Designing a nanobody against a STAS domain protein

A tryptophan, the only one in the target's sequence, sits on a helix in the site considered here, among leucines, valines and an isoleucine, with polar residues around the margins. The target is a STAS domain-containing protein from unclassified Acidobacteriota, and the binder is a nanobody (VHH) of 117 residues. All structures and outcomes here are computed, and none has been confirmed by experiment.

Target sequence: MTNIGIKERRVEGVTILDADGQGRICLRFGASTVPLPKAVQSLLEEGQNHILLNLAGVTYIDADGLLELVSTWITLNENGGQIKVVHLTPKLRELMANTKVLTLFEVYENESQAVDSFGNCTFATAQ

Starting design: QVQLQESGGGLVQPGGSLRLSCAASGFLSSYPLLRWYRQAPGEEREFVAFIVPTFGLTNYADSVKGRFTISRDNGKNTLYLQMNSLKPEDTAVYFCVASNSRNRQSWGQGTQVTVSS

Folding the sequences together gives this model.
């Protein structure tokens, strides 16, 4: 069984989740295995509502992993957060497009661009 | 919190079809993610299918793709699983699951599907 691991970092008010691995997204934070939707729910509760998912290290996601992505998007979108994606490999992009999961996400090719995009709201620029 | 009850299970021969229903006692439309899971004896629960009704988004486990169809009846507050070309490997208790946007899940009690000659 292969799992996608997550490392967390912060850049300019954005929480970046660096994913690495293959298969299902059974995401780990520290020593525990926590599903990605639950992990981002905790981030929201801590006031982290701008999430950038870096998929550069992910070459394959199975059906359980796609469910985790969809659930994560729902959690953030319905509760005042945002999630965006950076570094989507061509094979993963095709998979997400074929399943229509890609339509949920803004995808960037560059981390700096993605981070800046959270501050480009038409009503207010992040301070 | 929604209460869920599955029905439509039973004994069927290989190659046969069944349609499972999941009736809700609350507002199923307040649940953005609806799923079917199954559990065979001695096995962990296995994902079968999901639907996100607002976006018309469906997906299936590889083992059932092309044979099973998940759907929702907007007027009847009911989730369905149409199961065609059934195989002995599909034998399991099938559960419907409704998830809200805060990751709270409501599970049904399950309905037994047995595929046997």
């Amino acid at each position: 069984m292969t799992n996608i691991g997550i490392k967390e970092r912060r850049v300019e008010g954005v929480t970046i989740l660096d994913a690495d691995g293959q298969g299902r997204i059974c995401l780990r934070f520290g020593a525990s295995t926590v599903p990605l939707p639950k992990a981002v729910q905790s981030l929201l509760e801590e006031g982290q509502n701008h999430i950038l998912l870096n998929l550069a290290g992910v070459t394959y996601i199975d059906a359980d992993g796609l469910l985790e992505l969809v659930s994560t998007w729902i959690t953030l979108n319905e509760n005042g957060g945002q999630i965006k994606v950076v570094h989507l490999t061509p094979k993963l992009r095709e998979l997400m497009a074929n399943t229509k999961v890609l339509t949920l996400f803004e995808v960037y090719e560059n981390e700096s661009q993605a981070v800046d995009s959270f501050g480009n709201c038409t009503f207010a620029t992040a301070q | 919190q929604v209460q869920l009850q599955e029905s439509g299970g039973g004994l069927v021969q290989p190659g046969g079809s069944l349609r499972l229903s999941c009736a809700a006692s609350g507002f199923l439309s307040s649940y953005p993610l609806l799923r079917w899971y199954r559990q065979a004896p001695g096995e962990e629960r296995e994902f079968v299918a999901f639907i996100v009704p607002t976006f018309g988004l469906t997906n299936y486990a590889d083992s059932v793709k092309g044979r099973f169809t998940i759907s929702r009846d907007n007027g009847k507050n009911t989730l369905y699983l149409q199961m065609n070309s059934l195989k002995p490997e599909d034998t399991a208790v099938y559960f419907c699951v409704a998830s809200n946007s805060r990751n709270r899940q409501s599970w049904g009690q399950g309905t037994q599907v047995t595929v046997s000659s």

Residues are numbered sequentially along each chain, so the binder's numbers follow no antibody scheme. In the starting model, the binder's CDR1, CDR2 and framework residue F47 cover a largely hydrophobic helical surface that includes target A63, L67, V70, I74, L104 and the tryptophan, W73. CDR3 makes hydrogen bonds to target Q41, T75 and N79. Each candidate makes one swap in the best design so far and is compared with that design.

1. The first swap is L57A in CDR2, where the binder's leucine rests against target V70, K100 and L104. Our calculations indicate that it is neutral toward complex formation, and the starting design stays. The alanine touches target K100 and V101, and binder T58 gains a backbone-to-backbone hydrogen bond with target T99. Binder V52 shifts its contact from target I74 to V70, while binder N103 loses its hold on target P37. The gains and losses may simply cancel.

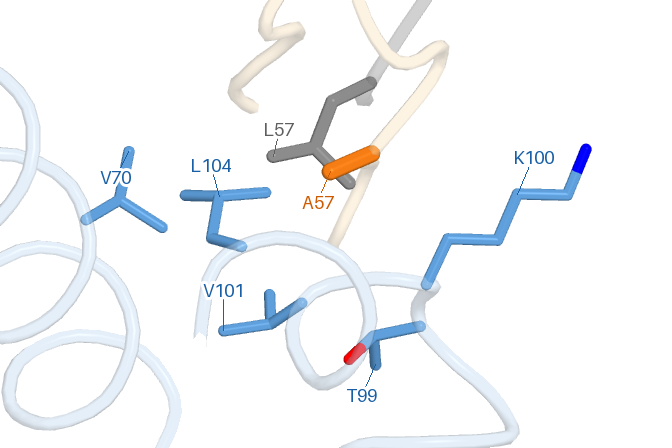
L57A beside target V70, T99, K100, V101 and L104, with the old side chain in gray, the new one in orange and the target's residues in blue. Only one of the repeated predictions is pictured each time, with dashes for its possible hydrogen bonds; the text counts only contacts that most of the models share.

2. P32E replaces a CDR1 proline that lies against target I74. Following this swap, predicted binding is sharply reduced, and the proline is kept. The candidate yields no reliable model of the complex, so there are no new contacts to inspect. A charged carboxylate is probably a poor partner for isoleucine, especially with the acidic target E78 nearby, and losing proline's rigidity may also unsettle the loop.

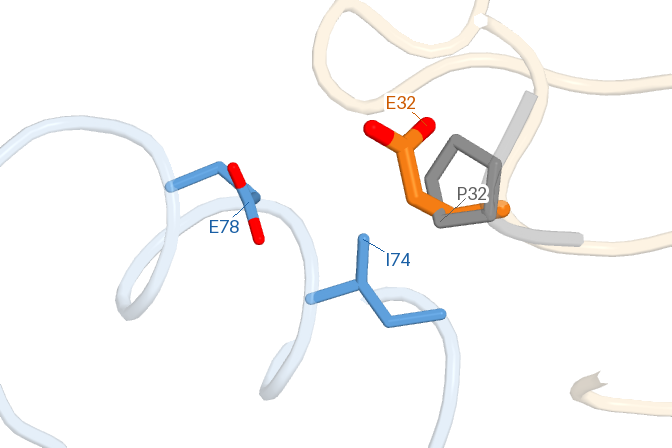
P32E shown with target I74 and E78.

3. L33T changes the next CDR1 residue, a leucine in contact with target L67. The variant is predicted to keep about the same affinity and is not carried forward. Threonine still reaches target L67, presumably through its methyl group. Elsewhere, binder F47 picks up target D64 and binder S101 forms a hydrogen bond with target E78. Binder F50 loses target V70, which binder V52 takes up in place of I74. The smaller side chain seems adequate here.

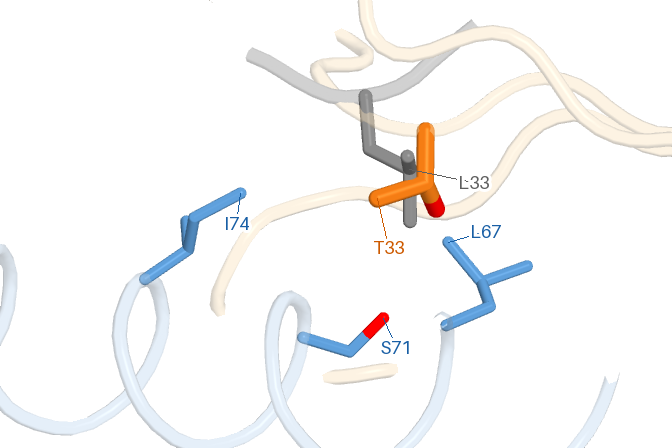
L33T shown with target L67, S71 and I74.

4. N59V alters a CDR2 asparagine that only grazes target L66 and T99. Our calculations indicate that the swap favors complex formation, and this candidate becomes the best design so far. Valine also makes only light contact, now with target V101 as well as L66 and T99, so added packing explains little. A plausible reason is that an amide pays to shed water beside this mostly nonpolar patch, whereas a small hydrocarbon side chain does not.

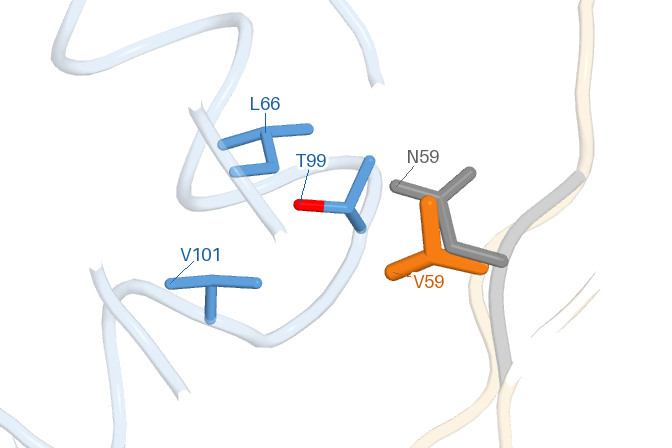
N59V shown with target L66, T99 and V101.

5. F50V removes an aromatic ring from CDR2, where the phenylalanine presses against target L67 and V70. Following the swap, modelled binding is greatly reduced, so F50 stays. No trustworthy binding arrangement emerges for this candidate. Valine is hydrophobic too, but it is much shorter, and it probably leaves a gap in the middle of the interface where the ring meets the helix.

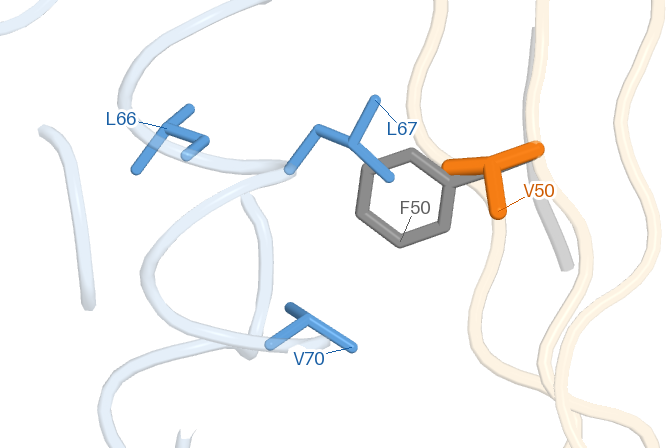
F50V shown with target L66, L67 and V70.

6. S101G is in CDR3. In the best design so far, this serine touches target E78 and uses its backbone to hydrogen-bond with target T75 and N79. The variant is predicted to gain affinity and is carried forward, adding S101G to N59V. The glycine backbone bonds with target E78 and N79, and binder R102 gains a hydrogen bond to the backbone of E78. Binder F47 gains contact with target L67, while binder N103 gives up its bond to target Q41. Glycine's flexibility and lack of a side chain may let the loop settle more comfortably against the end of the helix.

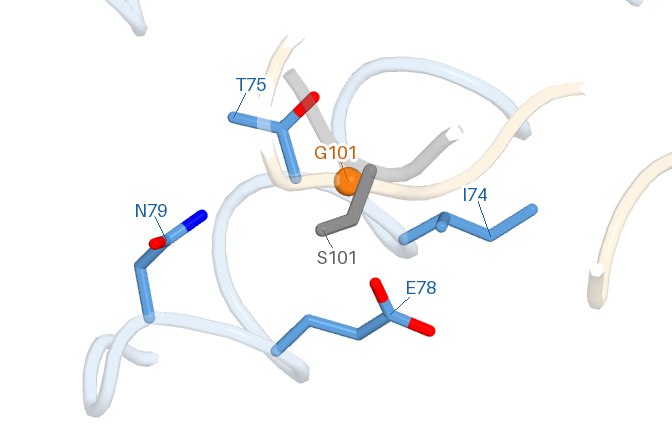
S101G shown with target I74, T75, E78 and N79.

7. V59N returns asparagine to binder position 59, where the valine now sits against target A63 and L66. Our calculations indicate that this strongly disfavors complex formation, and valine is retained. The binder adopts a different pose, with the asparagine against target L67. The result agrees with candidate 4 and suggests that the benefit of S101G does not make up for an amide at this nonpolar patch.

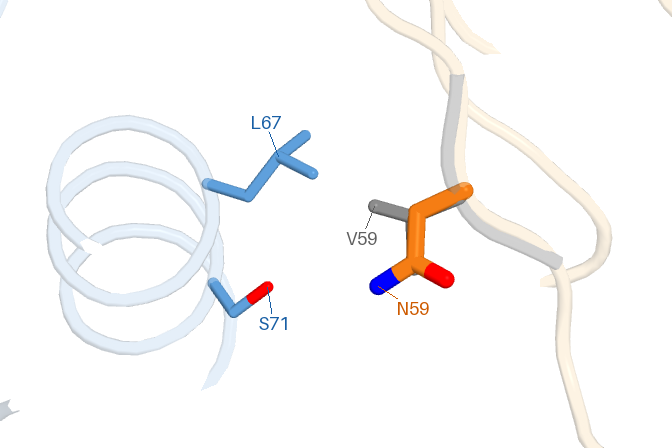
V59N shown with target L67 and S71, the earlier binder being laid onto this candidate's pose.

8. L57A comes up again, this time in a binder carrying N59V and S101G, whose leucine contacts target K100, V101 and L104. Following the swap, predicted binding is enhanced, and L57A joins the best design so far. Alanine keeps target K100 and V101, binder F55 gains target T103, and the backbone hydrogen bond between binder T58 and target T99 appears again. The shorter side chain probably lets the two backbones approach. That bond also forms in candidate 1, but here it comes without the losses elsewhere, which may explain why the same swap fares differently.

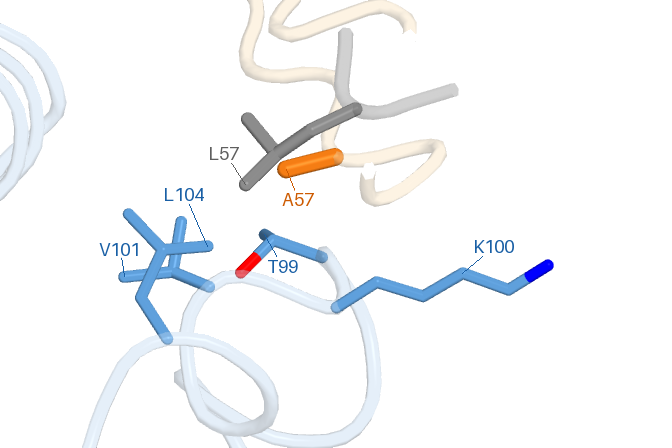
L57A shown with target T99, K100, V101 and L104.

9. T58Q changes the CDR2 threonine whose backbone is hydrogen-bonded to that of target T99. The variant keeps roughly the same computed affinity, and the threonine stays. Glutamine makes the same bond. Since the interaction belongs to the main chain, the choice between these polar side chains appears to matter little.

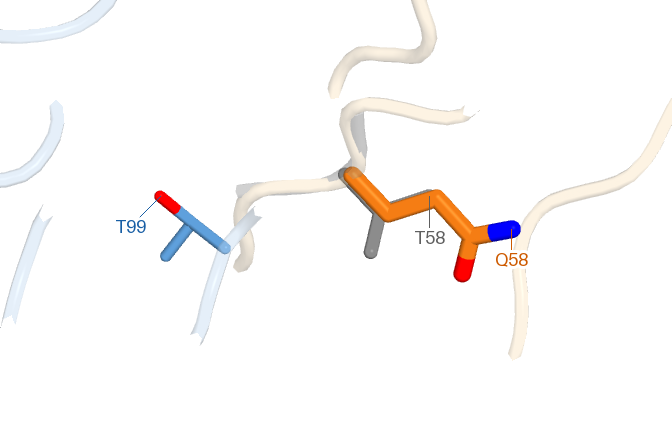
T58Q shown with target T99.

10. R102N replaces a CDR3 arginine that donates a hydrogen bond to the backbone of target E78. Our calculations indicate that the swap is neutral toward complex formation, so it is not adopted. Asparagine bonds with target N79 instead. One polar contact seems to stand in for another, and the positive charge appears unnecessary despite the neighboring glutamate.

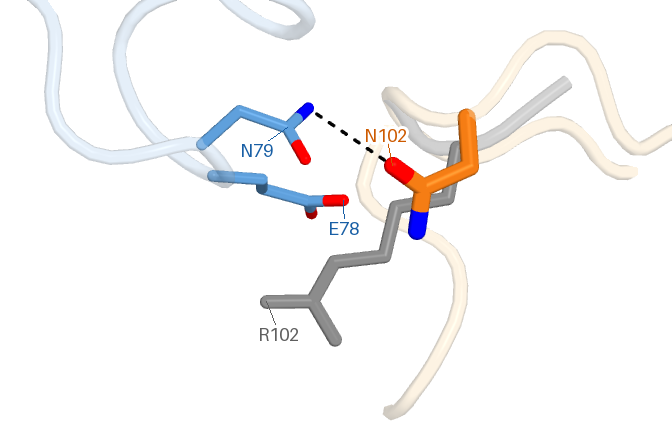
R102N shown with target E78 and N79.

11. F55L is in CDR2, where the phenylalanine lies against target W73, T103 and L104. Following this swap, predicted binding is reduced, and F55 is kept. Leucine retains only target L104, and binder A57 loses its contact with target V101. The missing ring is a possible cause, but the slip at A57 suggests that the branched leucine may also disturb how the loop sits.

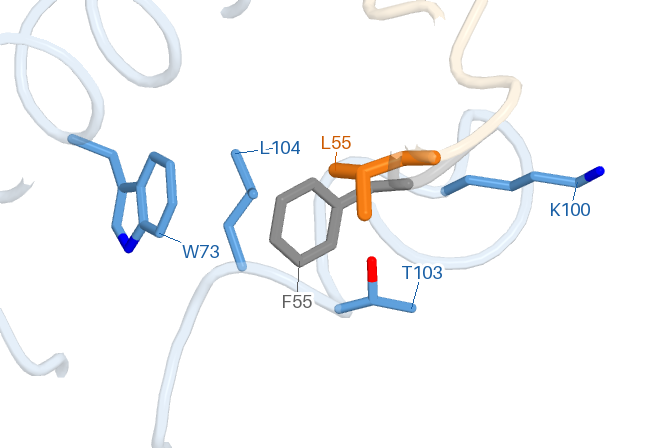
F55L shown with target W73, K100, T103 and L104.

12. F55Q puts glutamine in place of the same phenylalanine, the binder's contact with target W73, T103 and L104. The variant is predicted to keep about the same affinity, and the best design so far is unchanged. Glutamine, like leucine, touches only target L104, so losing W73 and T103 cannot by itself account for candidate 11. Binder A57 keeps target V101 this time, which may be the difference. The tryptophan is conspicuous, but contact with it appears optional.

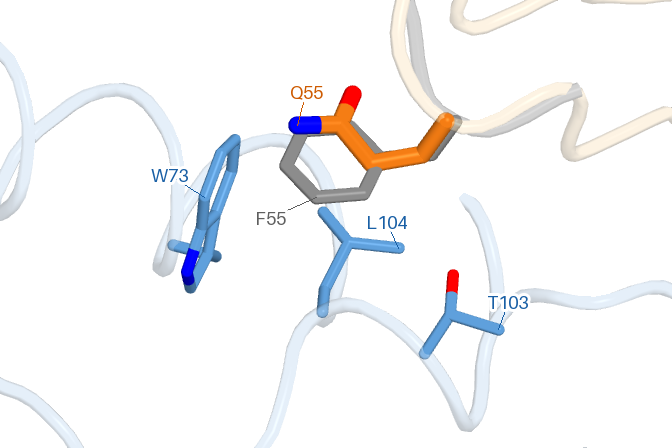
F55Q shown with target W73, T103 and L104.

13. V59F introduces an aromatic ring where the binder's valine now nestles against target A63, L66 and T99. Our calculations indicate that this disfavors complex formation, so valine stays. Phenylalanine touches the same residues, and binder F50 gains target V101, but binder R102 loses its hydrogen bond to the backbone of target E78. The ring may nudge the binder enough to loosen CDR3 across the interface.

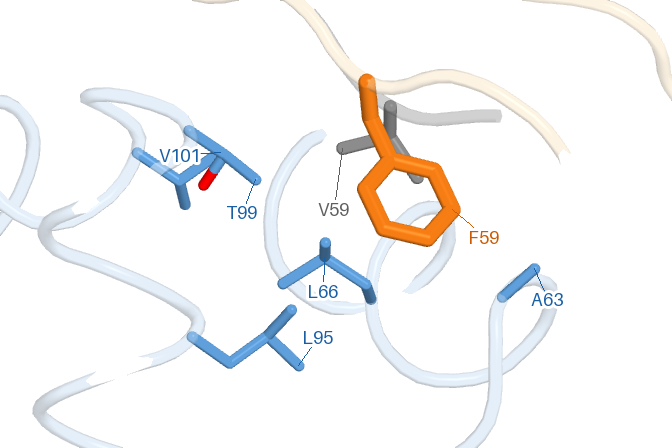
V59F shown with target A63, L66, L95, T99 and V101.

14. V59I adds a single carbon to that valine, next to target A63, L66 and T99. Following the swap, predicted binding is greatly reduced, and the candidate is set aside. Isoleucine keeps all of valine's partners and also reaches target V101, so the contacts do not explain the drop. Crowding is possible, but size alone cannot be the answer, because the larger phenylalanine costs less.

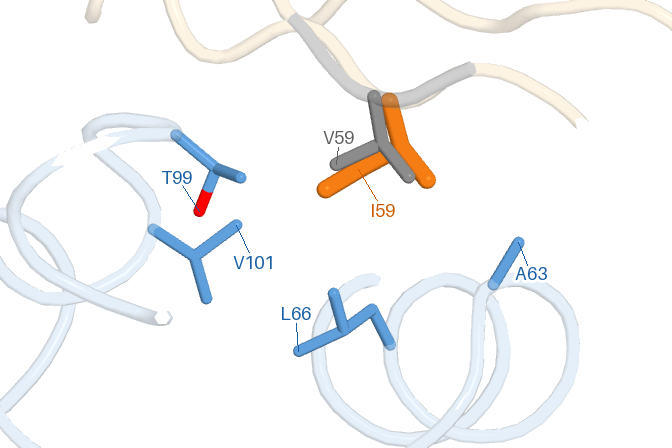
V59I shown with target A63, L66, T99 and V101.

15. V59A shortens the same valine at the target's A63, L66 and T99 patch. The variant roughly keeps its modelled affinity and does not displace the best design so far. Alanine merely brushes those residues, while binder F50 gains contact with target V101. Filling this space tightly seems to matter less than keeping the side chain small and nonpolar.

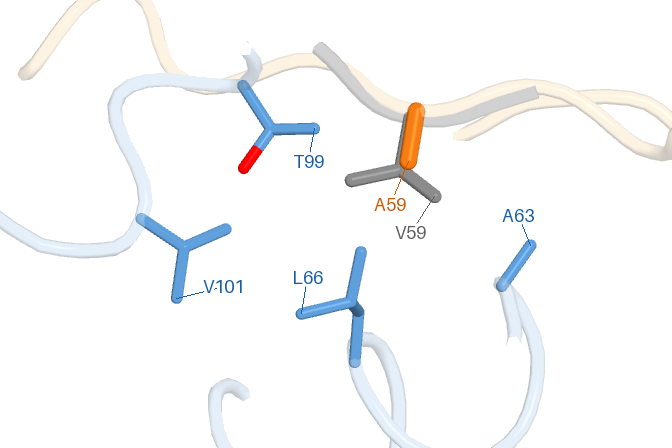
V59A shown with target A63, L66, T99 and V101.

16. V59Y offers a ring with a hydroxyl group in place of the valine touching target A63, L66 and T99. Our calculations indicate that it disfavors complex formation, and valine is again retained. The pattern matches phenylalanine's: the local partners are unchanged, binder F50 gains target V101, and binder R102 loses its bond to target E78. The shared ring is therefore a likelier cause than the hydroxyl.

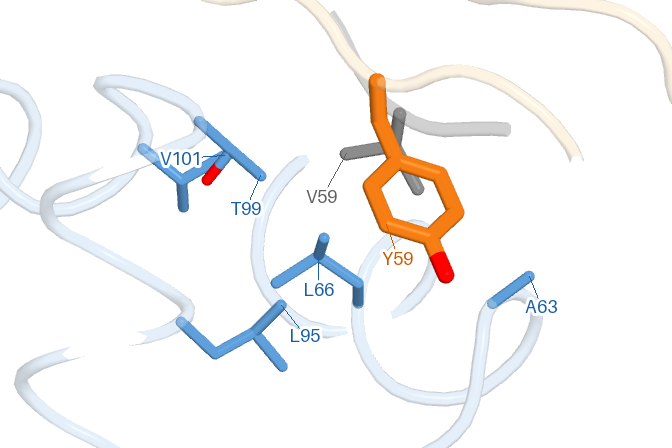
V59Y shown with target A63, L66, L95, T99 and V101.

17. F50W enlarges the CDR2 aromatic residue, which now spans target L66, L67 and V70. Following the swap, computed binding is reduced, so phenylalanine stays. Tryptophan keeps these contacts and adds target V101, showing that touching more of the target need not help. Taken with F50V, this suggests a space that suits phenylalanine, with valine too short and tryptophan somewhat too wide.

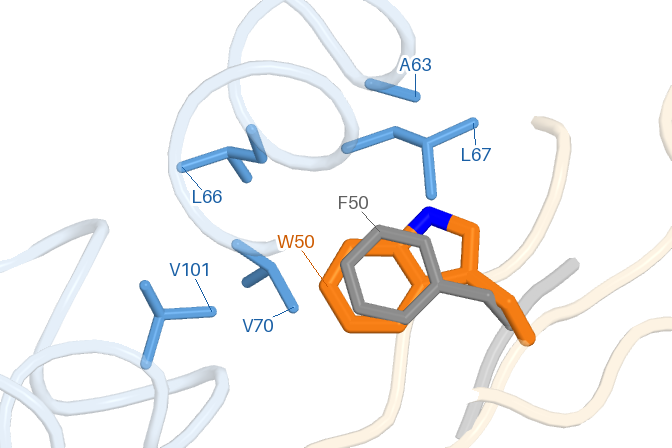
F50W shown with target A63, L66, L67, V70 and V101.

18. G56W places a large side chain on a CDR2 glycine that only skims target T99 and K100. The variant is predicted to keep much the same affinity and is not taken forward. Tryptophan likewise makes only glancing contact with those residues. It probably points toward solvent, where its bulk neither helps nor interferes.

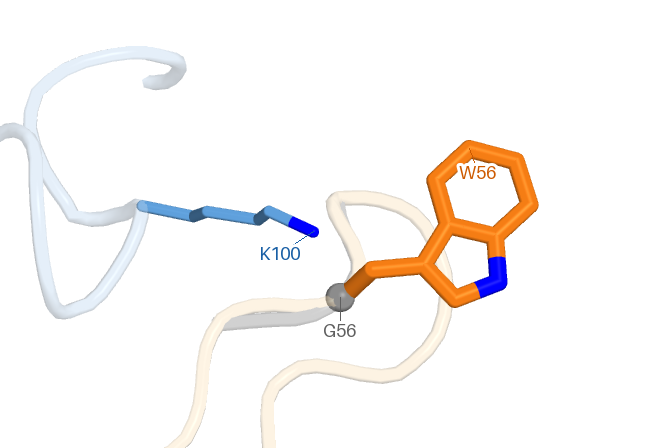
G56W shown with target K100.

The best design overall is candidate 8, which carries L57A, N59V and S101G. It is predicted to bind far better than the starting design, and its interface is modelled with confidence.

Final design: QVQLQESGGGLVQPGGSLRLSCAASGFLSSYPLLRWYRQAPGEEREFVAFIVPTFGATVYADSVKGRFTISRDNGKNTLYLQMNSLKPEDTAVYFCVASNGRNRQSWGQGTQVTVSS

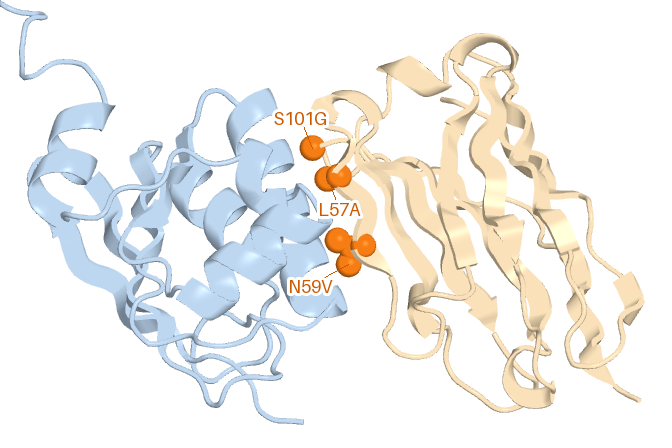
The whole final complex, with the target in pale blue, the binder in pale orange and the side chains that differ from the start as orange spheres.

The predictions favor a binder that covers the target's hydrophobic helical face with well-fitted side chains. Binder F50, on target L66, L67 and V70, and binder P32, on target I74, appear to carry that contact, with phenylalanine preferred to valine or tryptophan and proline much preferred to glutamate. Binder L33, R35 and F47 also surround target L67. Threonine is tolerated at 33, while 35 and 47 are untested.

Around this core, the predictions favor small residues: valine or alanine at binder position 59 against target A63, L66 and T99, alanine at 57 once the other two swaps are present, and glycine at 101. The last two appear to help the binder's backbone hydrogen-bond with target T99 on one side and E78 and N79 on the other. There is some freedom at binder positions 56, 58 and 102, and position 55 accepts glutamine as well as phenylalanine. The choices to avoid, by these calculations, are glutamate at 32, a smaller or larger replacement at 50, leucine at 55, and asparagine, isoleucine or an aromatic ring at 59.